The surface we'll be looking at belongs to a CDI immunity protein domain-containing protein from Thalassospira. Its strands display aromatic side chains alongside acidic ones, and the helices and loops around them add tyrosines, polar side chains and exposed backbone. Every verdict on binding here came from a prediction, and the structures too were computed rather than measured.

Here is the target: MYPVEAFFNRLKHEQFMVALGNFSKGLGYNPEDMTCFFPVNTVEYEGGVEQDYKYIEFWEYSSNEEVRLGFDAFMEVLTRAAEKEMNENPDAREKIQSLVLQTRQYLEGV

And here is the starting design, a 76-residue minibinder that could not be placed on the target with confidence: SKERERQLKIILENFPAVVEFVKKNKGFGGLEELVKEIRKKHGLSEFSVDEMMEIFLRPFKKYKKETDKLLGIKSN

A model of the two together, with the target as the first chain:
């Protein structure tokens, strides 16, 4: 699904590890012209707008394409990207598995 | 906290400079470096660079028409 698959496919190993570390802490990642936004409390910076913000948003600036994924759909995509990354970088398998679990746990608490 | 609220105000006061940067550069290239400089200049320890990036980027997405105009993009 574009731009979701493109976001992950364009990440080098080190960028994937940065992104995954951010996700485990409830933060998005914004490499170059692609952005992945995690839920934030919009009251703090959007002037008091309260929302039930339970989705992950992908946005590609150059194409202006956007997709919103529910948490389960996001975790499915993340898990597939993580499997590919672990296969290509076996030494990182345990760390990647731990961060994927932490990301799931974070989202379950949102 | 009062300190985090104070720092958020400083971040938002820098948004016009971010807009000018994006306009001059016809895009978001180099924005992370500008954000790092803002963070360092004002001692914004309550916010990570990635948090500041999200704060600055979300308005550009929310107001797509204005962003496209700012960047000189033809599509409506």
């Amino acid at each position: 699904m574009y731009p979701v698959e493109a976001f992950f496919n364009r990440l080098k190993h080190e960028q994937f590890m940065v992104a995954l570390g951010n996700f485990s802490k409830g933060l998005g990642y914004n490499p170059e012209d692609m952005t992945c936004f995690f839920p934030v409390n919009t009251v703090e910076y959007e002037g008091g707008v309260e929302q039930d913000y339970k989705y992950i948003e992908f946005w590609e600036y150059s194409s202006n394409e956007e997709v919103r994924l529910g948490f389960d759909a996001f975790m499915e995509v993340l898990t597939r990207a993580a499997e590919k990354e672990m296969n290509e970088n076996p030494d990182a398998r345990e760390k990647i598995q731990s961060l994927v679990l932490q990301t799931r746990q974070y989202l379950e608490g949102v | 906290s009062k300190e985090r609220e104070r720092q958020l105000k400083i971040i938002l006061e820098n948004f016009p400079a971010v807009v000018e940067f994006v306009k001059k550069n016809k895009g978001f290239g180099g924005l992370e470096e500008l954000v790092k400089e803002i963070r360092k200049k004002h001692g914004l320890s309550e916010f990570s660079v990635d948090e500041m990036m999200e704060i600055f980027l979300r308005p550009f997405k929310k107001y797509k028409k204005e962003t496209d105009k700012l960047l000189g993009i033809k599509s409506n």

## Mutant 1: G27F

With G27F in place, predicted binding was stronger than for the starting design. The new Phe27, in a binder loop, rested against the target's Asp33. Glycine is flexible and offers little surface, so the ring may have both steadied the loop and given it a foothold. This became our working design.

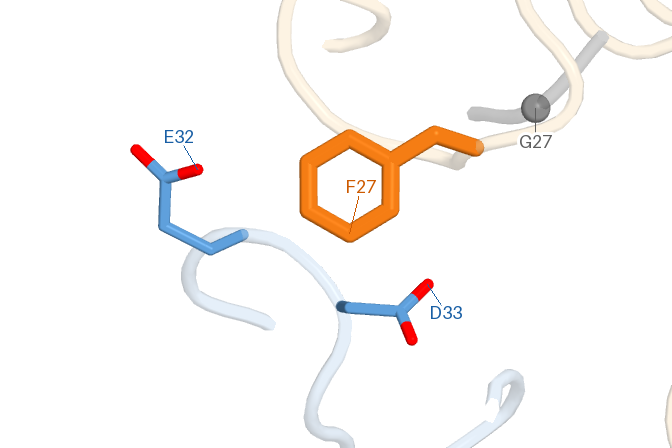
G27F near target Glu32 and Asp33, with the old residue in gray, the new side chain in orange and the target's residues in blue. Dashes in these pictures mark polar contacts in a single prediction; only those that persist from model to model count as bonds in the text.

## Mutant 2: E54Q

Next to the working design, the E54Q mutant was predicted to bind better. In the binder's third helix, Glu54 had simply leaned on target Leu27 and Phe37. Gln54 hydrogen-bonded to the target backbone at Gly28 and Cys36, and to Asn30 and Thr35, while binder Met53 gained contact with Asn30. An amide can donate hydrogen bonds as well as accept them, which probably suited this site better than a carboxylate did. The replacement was kept.

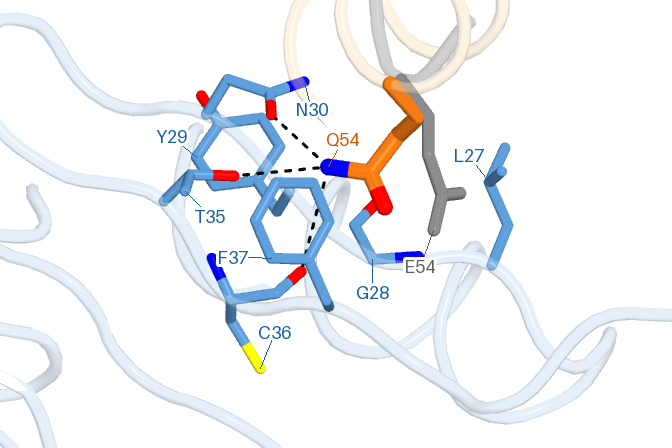
E54Q among target Gly28, Asn30, Thr35, Cys36 and Phe37.

## Mutant 3: R58E

Given R58E, the mutant was expected to fall far short of the working design in binding. One turn along that helix, Arg58 had lain against target Phe37 and Val40 and hydrogen-bonded to Tyr53 and the Phe38 backbone. With glutamate, no reliable pose emerged. It is shorter, oppositely charged and unable to donate those bonds, and any of these could have mattered. Arg58 stayed.

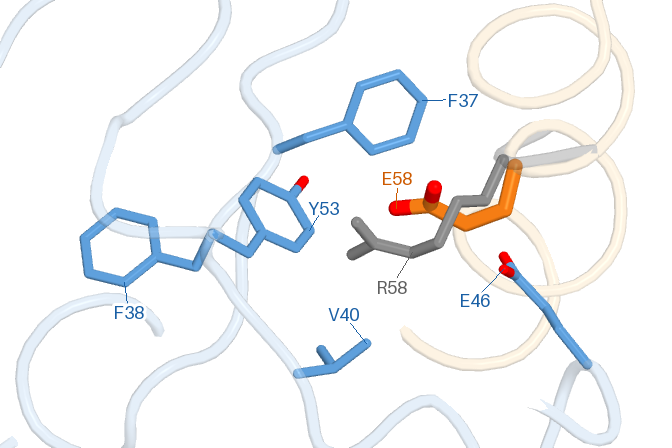
R58E laid onto the earlier design's pose, beside target Phe37, Phe38, Val40 and Tyr53.

## Mutant 4: R58T

With R58T in place, modelled binding was weaker than for the working design. Threonine only grazed target Phe37 and Thr42, arginine's hydrogen bonds were gone, and binder Lys61 lost touch with target Glu57. Since a neutral residue also fell short, arginine's reach probably counted here, and it was retained.

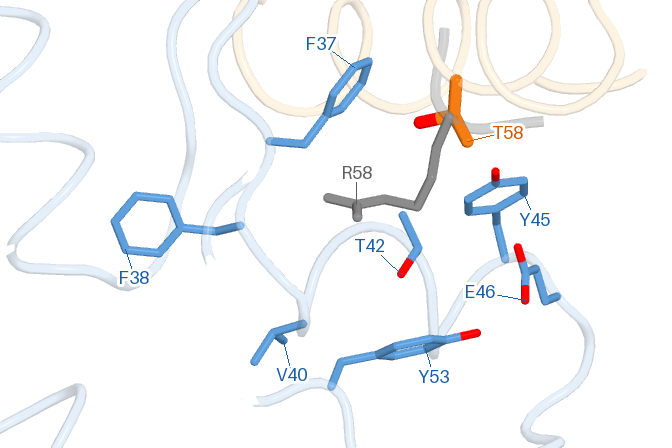
R58T with target Phe37, Phe38, Val40 and Thr42.

## Mutant 5: D50N

Compared with the working design, D50N was predicted to bind worse. Asp50, in the binder's third helix, had hydrogen-bonded to target Asn22, touched Tyr29 and bonded through its own backbone to Asn30. Asparagine kept the Asn22 bond but traded the others for one to the Gly28 backbone. Binder Gln54 also lost its hold on target Cys36 and Phe37, so the cost may have been partly indirect. Asp50 stayed.

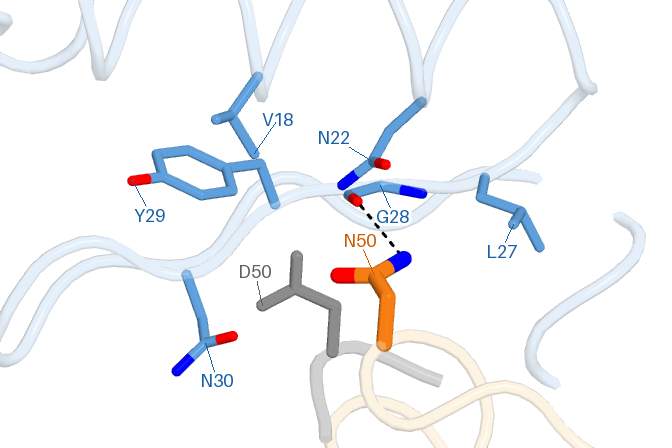
D50N near target Asn22, Gly28, Tyr29 and Asn30.

## Mutant 6: E51Y

Given E51Y, the mutant was expected to roughly equal the working design in binding. Both side chains at this third-helix position touched target Leu27, and a hydrogen bond to Tyr45 gave way to one with Glu44. That looked like an even trade, and it was not carried forward.

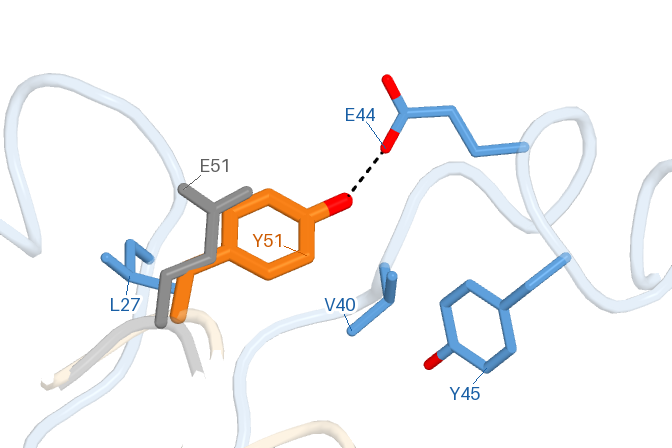
E51Y beside target Leu27, Glu44 and Tyr45.

## Mutant 7: Q54N

With Q54N in place, computed binding was far weaker than for the working design. Gln54 had linked target Gly28, Asn30, Thr35 and Cys36, whereas this mutant had no dependable pose. Notice that asparagine carries the same amide on a side chain one carbon shorter, so it presumably could not span the site. Gln54 remained.

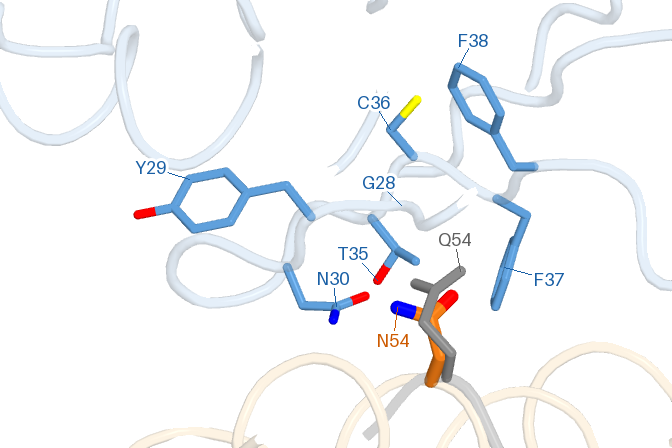
Q54N with target Gly28, Asn30, Thr35 and Cys36.

## Mutant 8: F28L

Next to the working design, the F28L mutant bound better in the prediction. Back in the binder's loop, Phe28 had sat against target Trp59 and Tyr61. Leu28 gave up Trp59, kept Tyr61 and settled against Asp33, to which its backbone hydrogen-bonded. Binder Val22 also reached Tyr61. The smaller side chain may have let the loop sit closer, and it joined the working design.

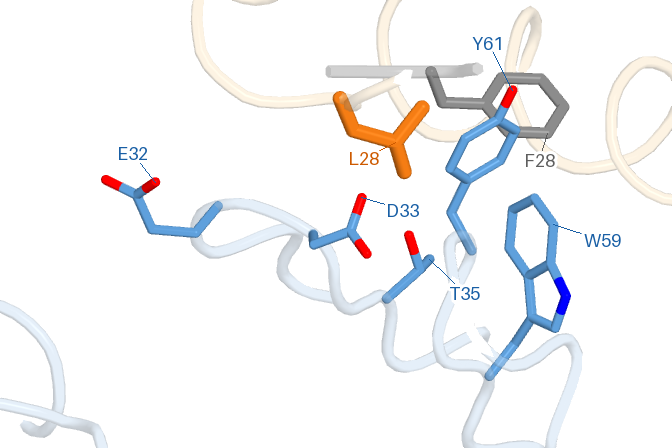
F28L among target Asp33, Trp59 and Tyr61.

## Mutant 9: L28E

Given L28E, binding was expected to fall short of the working design's. Where leucine had held target Asp33 and Tyr61, glutamate made no lasting contact. The surroundings rearranged too: binder Phe27 left Asp33 for Tyr61, which gained binder Leu57 but lost its contact with Val22 and its backbone bond to Lys64. A charge probably sat poorly beside acidic Asp33, and Leu28 stayed.

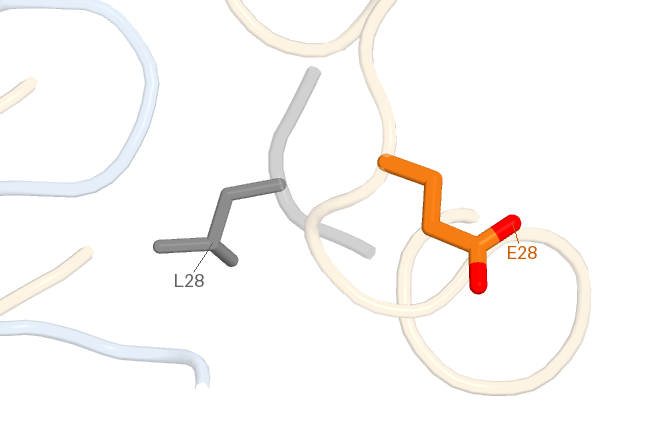
L28E with the old binder laid onto the new pose and no target residue near enough to draw.

## Mutant 10: F60D

With F60D in place, predicted binding was far weaker than for the working design. Phe60, on the binder's third helix, had nestled against target Trp59 and Tyr61, and with aspartate the binder could not be placed reliably. A small charged group is likely a poor partner for those broad aromatic rings. Phe60 was retained.

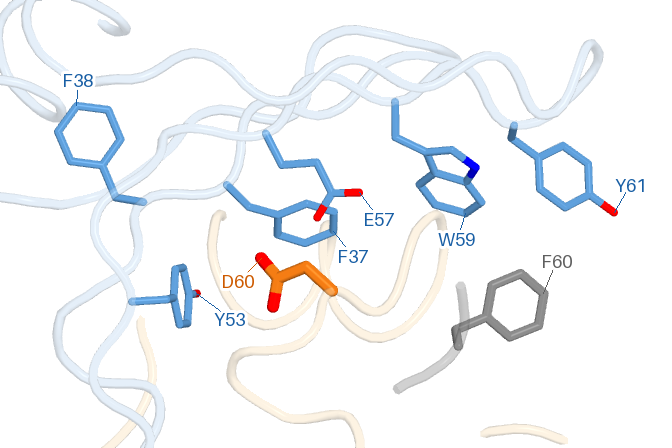
F60D laid onto the earlier design's pose, near target Phe37, Glu57, Trp59 and Tyr61.

## Mutant 11: Q54H

Against the working design, the Q54H mutant was predicted to bind far worse. Histidine touched target Phe37 but made none of glutamine's hydrogen bonds. Binder Arg58 gained a salt bridge to target Glu57 while losing its bond to the Phe38 backbone. The rigid ring apparently could not put its polar atoms where the amide had, so Gln54 stayed.

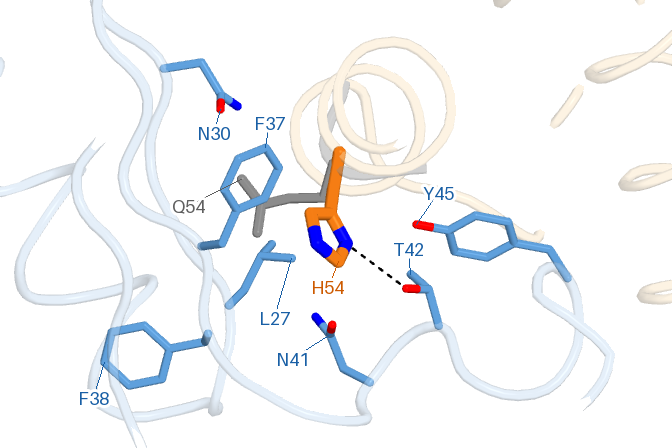
Q54H beside target Leu27, Asn30, Phe37 and Phe38.

## Mutant 12: M53F

Given M53F, the mutant was expected to trail the working design in binding. Either residue at this third-helix position rested on target Asn30. But next door, binder Gln54 lost its hydrogen bond to Asn30 and gained one to the target's Phe38 backbone. The bulkier ring may have disturbed its neighbour, and Met53 was kept.

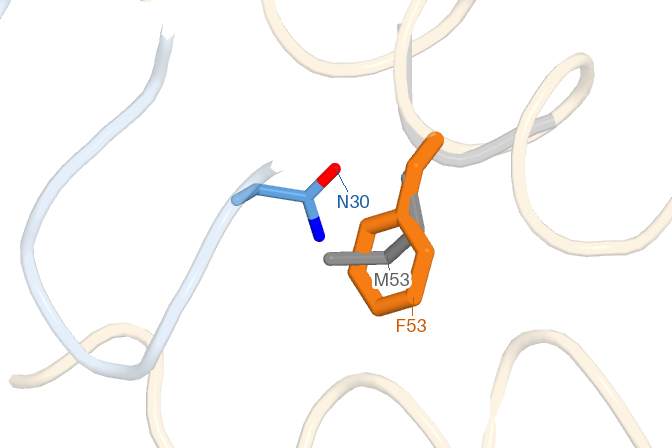
M53F next to target Asn30.

## Mutant 13: P59K

With P59K in place, modelled binding was stronger than for the working design. The contacts don't explain this: neither residue touched the target consistently, and binder Lys64 even lost its bond to the target's Tyr61 backbone. Proline tends to disrupt helices, so removing it may have steadied the third helix between Arg58 and Phe60. The replacement was carried forward.

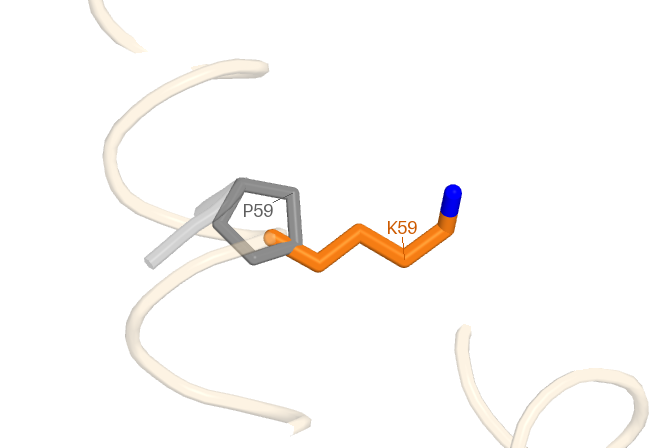
P59K, with no target residue close enough to show.

## Mutant 14: V22I

Next to the working design, the V22I mutant was predicted to bind about equally well. From the binder's first helix, both side chains touched target Tyr61, while elsewhere binder Lys61 lost contact with target Phe37. The extra carbon brought no evident benefit, and Val22 stayed.

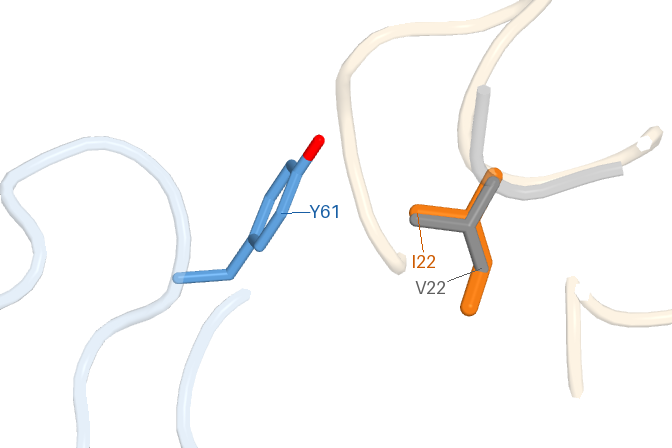
V22I next to target Tyr61.

## Mutant 15: S75L

Given S75L, binding was expected to roughly match the working design's. Ser75, in the binder's tail, had only brushed target Asn64, and leucine found no steady partner. Binder Leu8 also lost contact with target Glu44, at no clear cost. The position seemed peripheral, and serine remained.

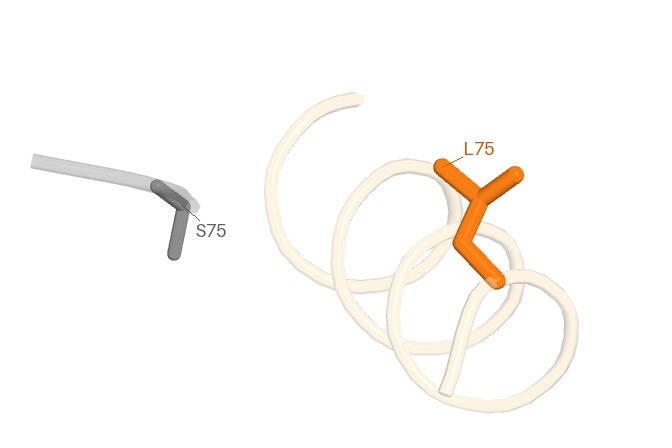
S75L with the old binder laid onto the new pose and no target residue within drawing range.

## Mutant 16: L28M

With L28M in place, computed binding was weaker than for the working design. Methionine preserved the loop's contacts with target Asp33 and Tyr61 and added Trp59, though binder Lys61 lost target Phe37. Recall that phenylalanine also reached Trp59 and also trailed leucine, so a compact fit may have mattered more than an extra contact. Leu28 stayed.

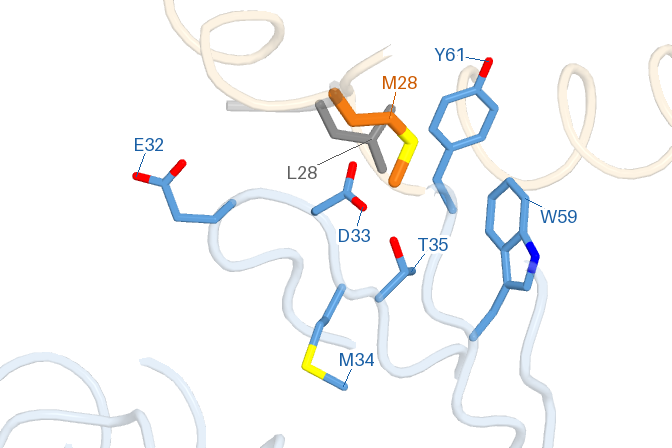
L28M among target Asp33, Trp59 and Tyr61.

## Mutant 17: K23N

Compared with the working design, K23N was predicted to bind about as well. Neither side chain at this first-helix position engaged the target steadily, which probably explains the indifference. The replacement was not adopted.

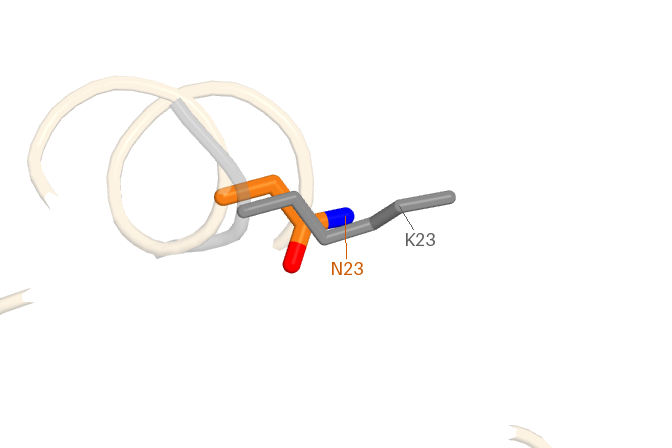
K23N, with no target residue near enough to appear.

## Mutant 18: Q54E

Given Q54E, the mutant was expected to fall far short of the working design in binding. Of glutamine's contacts, the restored glutamate kept only a bond to the target's Gly28 backbone, and binder Met53 lost target Asn30. New contacts from binder Phe27 and Gly29 to target Glu32, and from binder Arg58 to target Tyr53, did not compensate. This again suggested a need for the amide's hydrogen-bond donor, and Gln54 stayed.

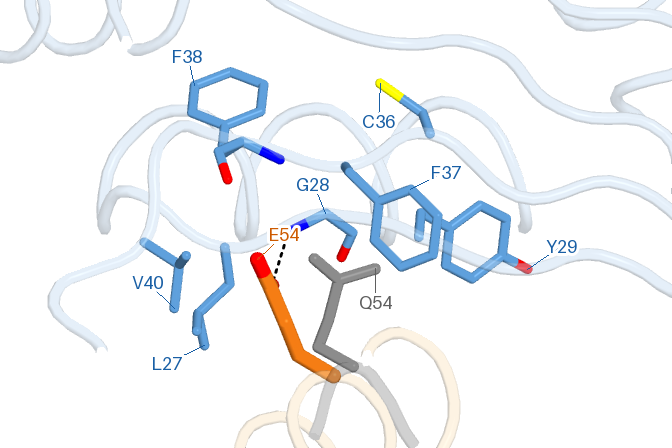
Q54E with target Leu27, Gly28, Cys36 and Phe37.

## The design and its target

The best design overall carried G27F, F28L, E54Q and P59K. It had a confidently modelled interface and was predicted to bind far better than the start.

Here is its sequence: SKERERQLKIILENFPAVVEFVKKNKFLGGLEELVKEIRKKHGLSEFSVDEMMQIFLRKFKKYKKETDKLLGIKSN

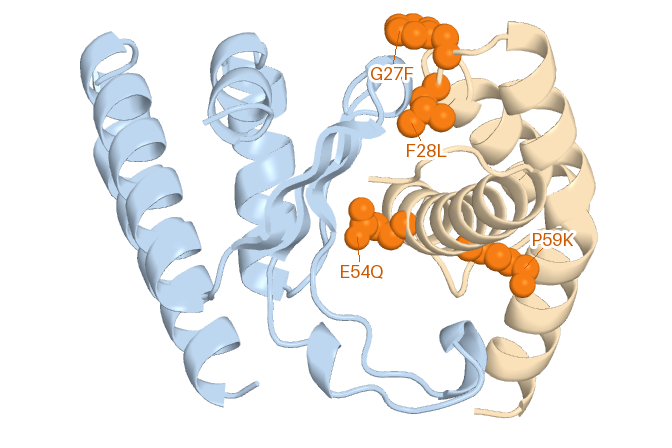
The whole final complex, with the target pale blue, the binder pale orange and the side chains that differ from the start as orange spheres.

So what did this target want? The predictions favored an interface carried by the binder's third helix. At position 54 they favored glutamine, apparently for having both the length and the amide to bond with target Gly28, Asn30 and Cys36. At 58 they favored arginine, lying along target Phe37 and reaching the Phe38 backbone, and at 60 an aromatic ring against target Trp59 and Tyr61. Binder Asp50 and Met53 each beat the one alternative tried. Binder Lys61 formed salt bridges with target Glu57 and Glu66, though it was never varied.

In the binder's loop, the predictions favored phenylalanine at 27 and a compact, hydrophobic leucine at 28, together covering target Asp33 and Tyr61. Binder positions 22, 23, 51 and 75 each tolerated the replacement tried. The things to avoid, by these predictions, were acidic side chains at 28, 54, 58 or 60, shorter ones at 54 or 58, a ring at 28, 53 or 54, and proline at 59, within the helix that carried the interface.